# Side-chain swaps in a minibinder against a coral GTP binding protein

A phenylalanine flanked along its strand by arginines marks this site on a GTP binding protein from Scleractinia, the stony corals. The binder is a 69-residue miniprotein that meets it with two helices.

Target sequence: MVLTDPVQKPRSCLGFWADVFLLFHTTSISKRFQATVYIGNVIQTAVIEEMNKDSLRTGQRAKVRFRFIKQPEYIRQGSRIFFREGHTKGVGQVLNVIIHNPDTDR

Starting binder sequence: GYKGLSKAELKKIAAALLRRAFDLYDETKAAGLTSSEEQIAAAKKINKVVDEYDDVLDDIEALEAKQSV

All structures and binding outcomes described here come from computation, not experiment. Each round makes swaps in the parent, the best design so far, and is judged against it.

At the start, binder helix 1 lies against the target's F21, R80, I81 and V91. Helix 2 runs past the target's F21, L23 and F82 to R84 and K89.

## Round 1: F22E and D26E

With F22E and D26E, the design ranks far worse. The binder's F22 rests against target R80, I81 and V91, whereas glutamate keeps only R80, forming a salt bridge. Meanwhile, position 26 loses its own bridge to R80 and just grazes target Q93. Relocating the ion pair apparently cannot make up for the lost nonpolar contact.

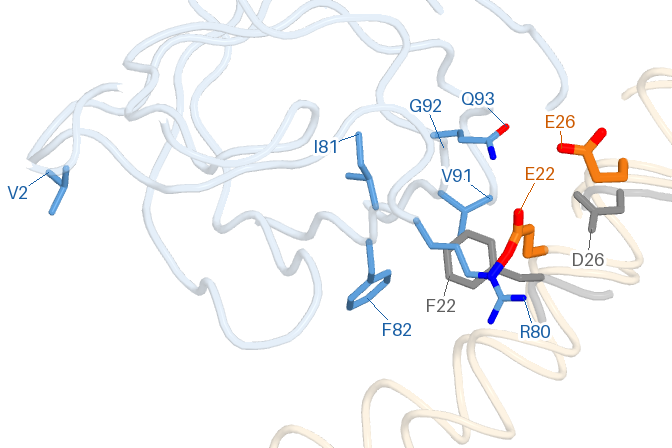
F22E and D26E near target R80, I81, V91 and Q93, with old side chains gray, new ones orange and target residues blue. Throughout, dashed lines are the polar contacts of just the one model drawn; only those that persist from model to model count as bonds in the text.

## Round 2: A43M and E61A

Computed binding drops sharply with A43M and E61A. In the parent, A43 sits against target F21 and L23, and E61 pairs with target R84. The variant cannot be placed reliably, so its contacts are unknown. Methionine may crowd a space suited to alanine, and the other swap removes a favorable charge.

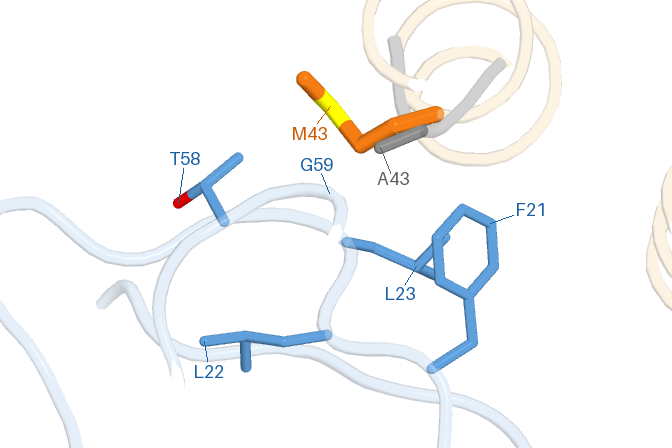
A43M with target F21, L23, T58 and G59.

## Round 3: F22N and Y25H

F22N and Y25H are predicted to destabilize the complex greatly. Asparagine at 22 retains target R80 but loses I81 and V91. Histidine at 25 still meets target F21 and V91, but gives up the tyrosine's contact with G92 and hydrogen bonds to D19. Binder K29 switches from target Q93 to D19. The smaller, polar side chains probably cover the nonpolar surface poorly.

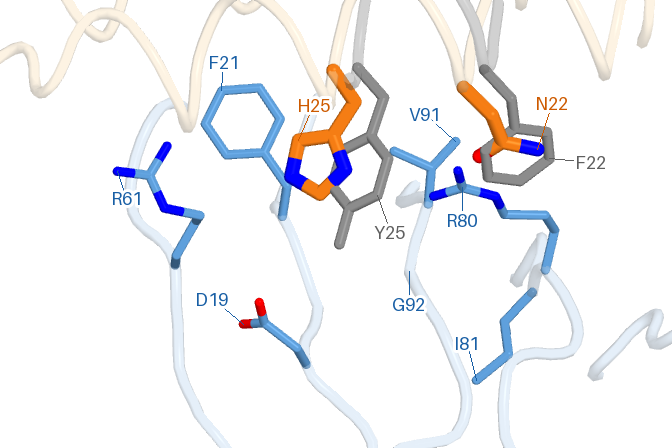
Y25H and F22N with target D19, F21, R80, I81 and V91.

## Round 4: Q39L and V50A

The design carrying Q39L and V50A ranks better and becomes the parent. Position 39 moves from target G59 to F21, a suitable partner for leucine. Alanine at 50 keeps target F82 and K89 while releasing L23. Binder L18 and F22 now reach F82, and Y25 gains target R80 but loses a hydrogen bond to D19. The smaller residue may let the helices settle around F82, though neither swap is tested alone.

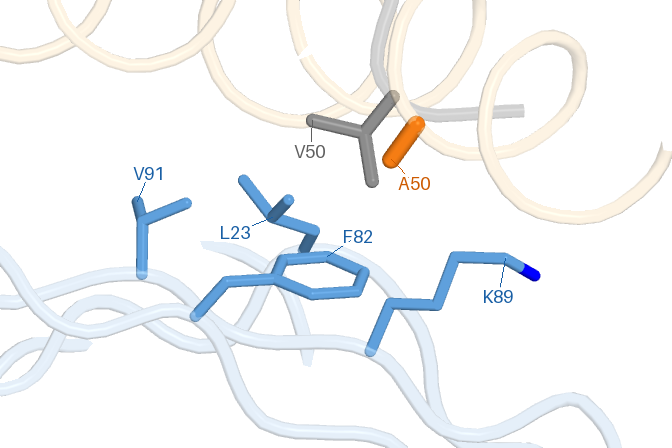
V50A with target L23, F82, K89 and V91.

## Round 5: L33Y and D54F

L33Y and D54F leave computed binding about level, so the parent stays. Loop position 33 loses its backbone hydrogen bond to target R61. Phenylalanine at 54 gives up the aspartate's salt bridges to target R84 and K89, but still touches both and adds Y38 and F82. Aromatic contact plausibly offsets the lost polar interactions.

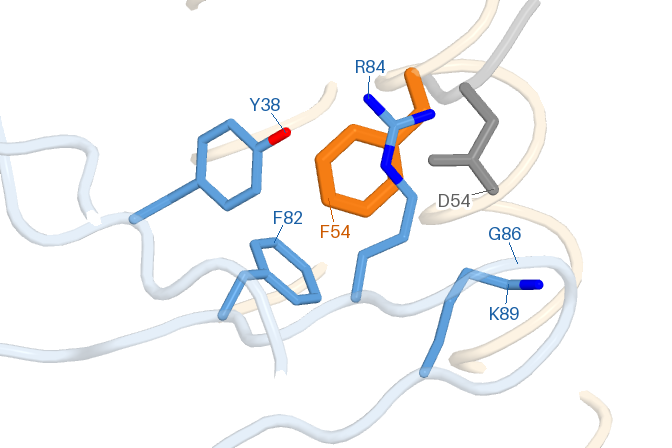
D54F with target Y38, F82, R84 and K89.

## Round 6: D26E and I46F

The predicted effect of D26E and I46F is strongly negative. The parent's D26 pairs with target R80, and I46 fits against target F21 and L23. No dependable arrangement emerges for the variant. A rigid ring may be too bulky at 46, but D26E also appears in round 1 and could contribute.

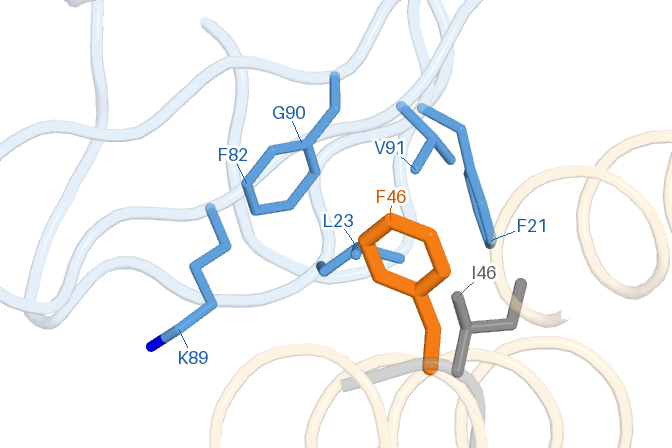
I46F near target F21, L23 and V91, with the variant laid onto the parent's pose.

## Round 7: D26P and D58S

D26P with D58S is expected to make a much weaker binder. The swaps remove the acid that bridges to target R80 and another that only brushes target R84. The variant's placement is too uncertain to read. Proline lacks a backbone amide hydrogen and may also distort helix 1.

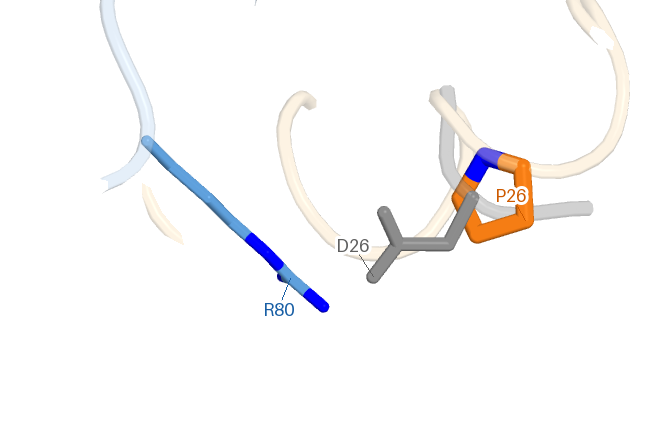
D26P with target R80.

## Round 8: L18M and A43K

L18M and A43K send computed binding steeply down. Methionine preserves the leucine's contact with target F82. Lysine at 43 keeps target F21 and L23 and extends to T58 and G59, while binder T28 loses F21 and L33 loses its hydrogen bond to target R61. A long, charged side chain may wedge this region apart, consistent with the crowding suspected for methionine at 43.

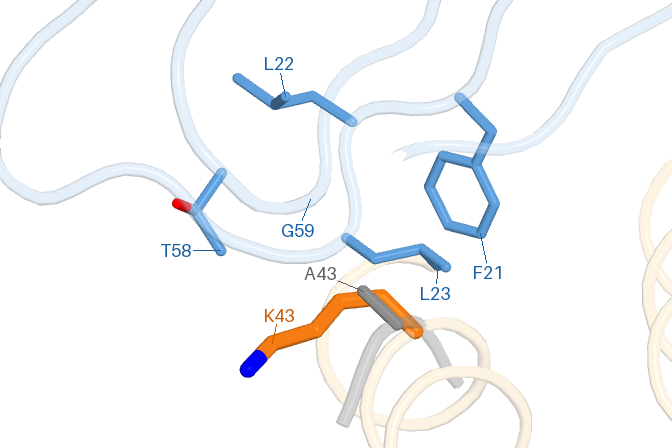
A43K with target F21, L23, T58 and G59.

## Round 9: L18Y and Y53H

With L18Y and Y53H, the design ranks worse. Both positions still touch target F82, and the new tyrosine adds hydrogen bonds to the target backbone at Y38 and R80. Elsewhere, binder L39 loses target F21 and L33 loses R61. The new bonds may come with a less favorable seating, or histidine may cover F82 less well than tyrosine.

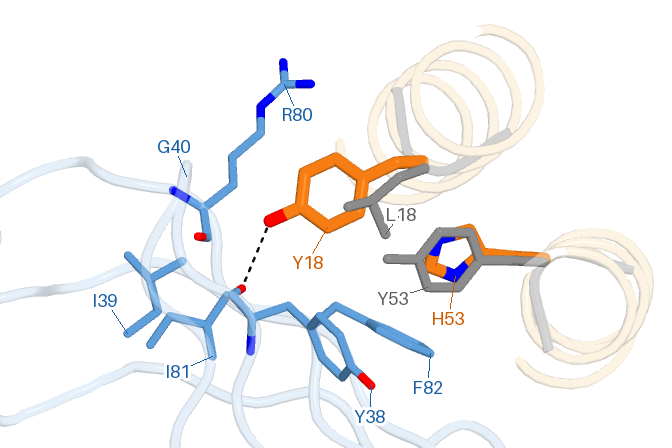
L18Y and Y53H with target Y38, R80 and F82.

## Round 10: F22R and E61Y

F22R and E61Y are predicted to destabilize the complex severely. In the parent, F22 contacts target R80, I81, F82 and V91, and E61 bridges to R84. The variant has no trustworthy bound model. Arginine would bring positive charge beside R80, while tyrosine cannot form the bridge, so either could be responsible.

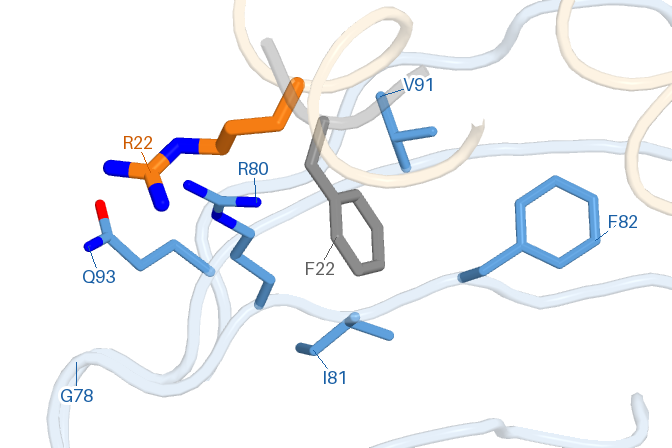
F22R with target R80, I81, F82 and V91.

## Round 11: A50V and D54Y

A50V and D54Y have a large negative predicted effect. Valine touches target F82 and K89, as alanine does. Tyrosine at 54 meets F82 and hydrogen bonds to target R84, but loses K89 and the salt bridges, and binder L57 leaves target Y38. Since phenylalanine at 54 is tolerated in round 5, charge loss alone seems an unlikely explanation. The hydroxyl, or added bulk at both positions, may shift helix 2.

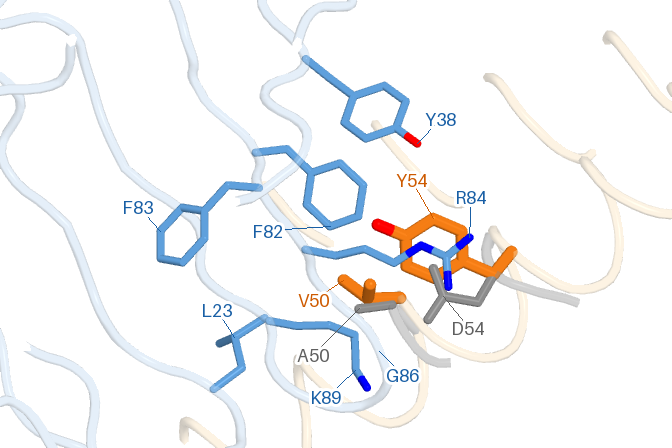
D54Y and A50V with target Y38, F82, R84 and K89.

## Round 12: A21I and D51V

Computed binding goes up with A21I and D51V, and this design becomes the parent. The binder's A21 has no consistent target contact, whereas isoleucine reaches target F82. Valine at 51 surrenders a salt bridge to target K89 and only skims that residue. Fuller nonpolar cover of F82 is a plausible source of the gain, although the swaps arrive together.

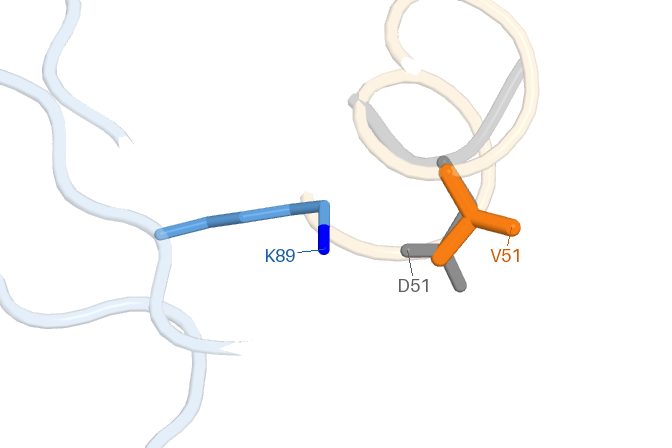
D51V with target K89.

## Round 13: N47L and V51D

N47L and V51D produce a design that ranks about the same, and neither is kept. Leucine turns the asparagine's marginal contacts with target L23, F24 and K89 into firmer ones. Aspartate restores the bridge to K89, while binder A50 loses touch with that lysine. The bridge seems to matter little, unless opposing effects cancel.

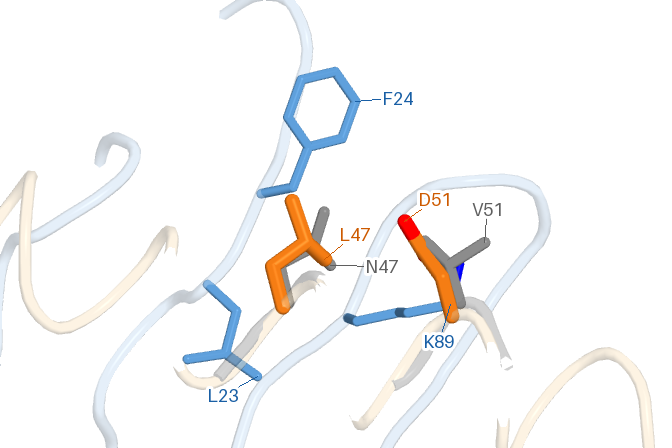
N47L and V51D with target L23, F24 and K89.

## Round 14: F22N and D54N

A far weaker binder is expected from F22N and D54N. The parent's F22 lies against target R80, I81 and F82, and D54 pairs with R84 and K89, but neither asparagine holds a lasting contact. Binder L18 and I21 also lose F82. This suggests that the binder slips from its seat when both the ring and the charge are removed.

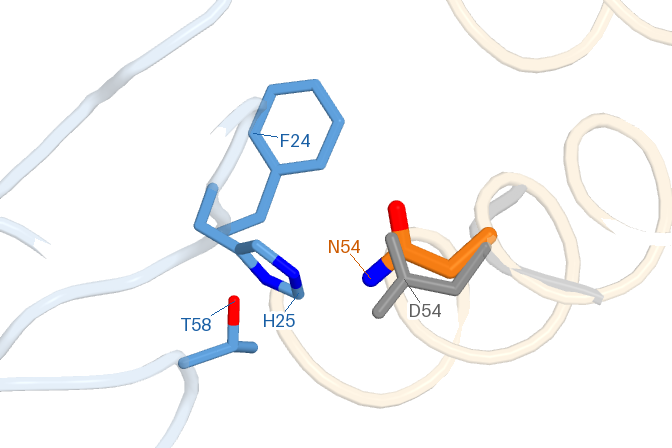
D54N near target F24, H25 and T58, with the parent laid onto the variant's pose.

## Round 15: K29I and N47L

The predicted effect of K29I and N47L is roughly neutral, leaving the parent in place. Position 29 trades a hydrogen bond to target Q93 for contact with target R61, which binder L33 and L39 both lose. Leucine at 47 again settles against target L23, F24 and K89. As in round 13, its closer fit brings no net predicted gain.

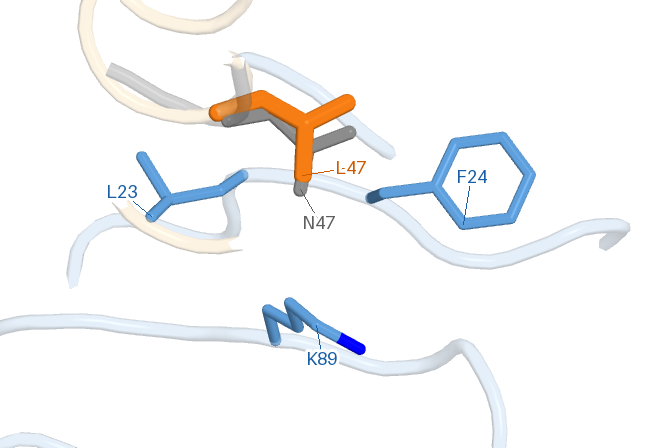
N47L with target L23, F24 and K89.

## Round 16: A50D and D54T

A50D and D54T rank far worse than the parent. Aspartate at 50 stays against target F82 and takes over the salt bridges to R84 and K89, while threonine at 54 offers only a hydrogen bond to R84. Binder L57 loses R84 as well. The same charged partners are engaged, but burying a carboxylate beside F82 probably costs more than the bridges return.

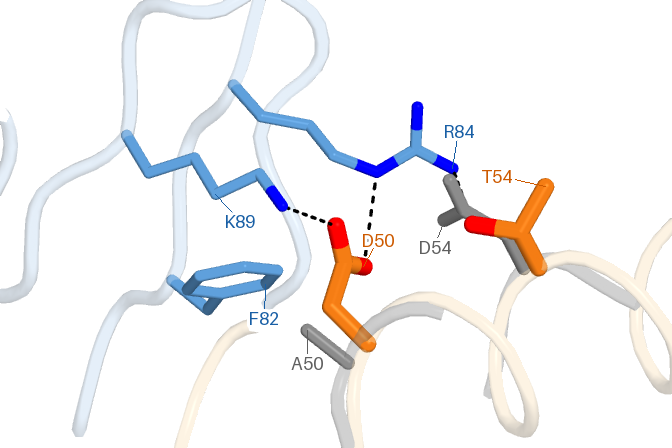
A50D and D54T near target F82, R84 and K89, with the parent laid onto the variant's pose.

## The design with A21I, Q39L, V50A and D51V

The best design comes from round 12 and includes the swaps of round 4. It ranks far better than the start, and its interface is predicted with confidence.

Final binder sequence: GYKGLSKAELKKIAAALLRRIFDLYDETKAAGLTSSEELIAAAKKINKVAVEYDDVLDDIEALEAKQSV

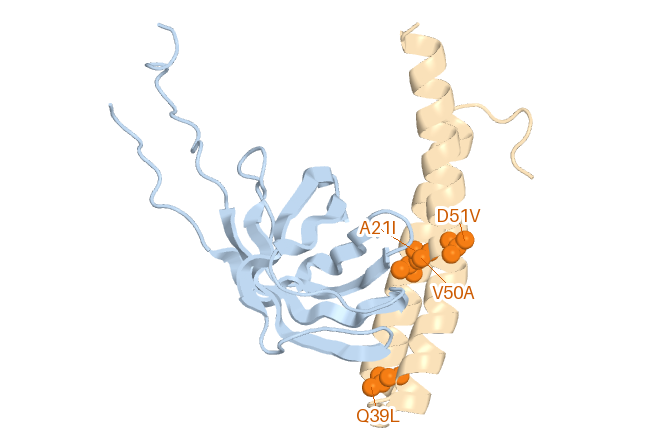
The final complex, with the target pale blue, the binder pale orange and side chains that differ from the start as orange spheres.

## What this target wants from a binder

The predictions favor nonpolar cover for two target patches. Target F82 is surrounded by the binder's L18, I21, F22, A50 and Y53, with the F22 ring also reaching target R80 and I81. Target F21 is covered by the binder's Y25, T28, L39, A43 and I46, the last two also meeting target L23. These patches appear to suit aromatic residues at binder positions 22 and 25, medium aliphatic ones at 21, 39 and 46, and alanine at 43 and 50.

Around this core, the favored design places acids against basic residues: binder D26 with target R80, D54 with R84 and K89, and D58 and E61 with R84. Position 54 can also accommodate phenylalanine, and positions 29, 33, 47 and 51 appear comparatively tolerant.

The predictions disfavor polar or charged residues at binder position 22, long side chains at 43, a ring at 46, an acid at 50, and glutamate or proline at 26. Because every swap comes paired with another, these preferences remain inferences. Across the rounds, new salt bridges and hydrogen bonds do not rescue computed binding when the nonpolar fit appears disturbed.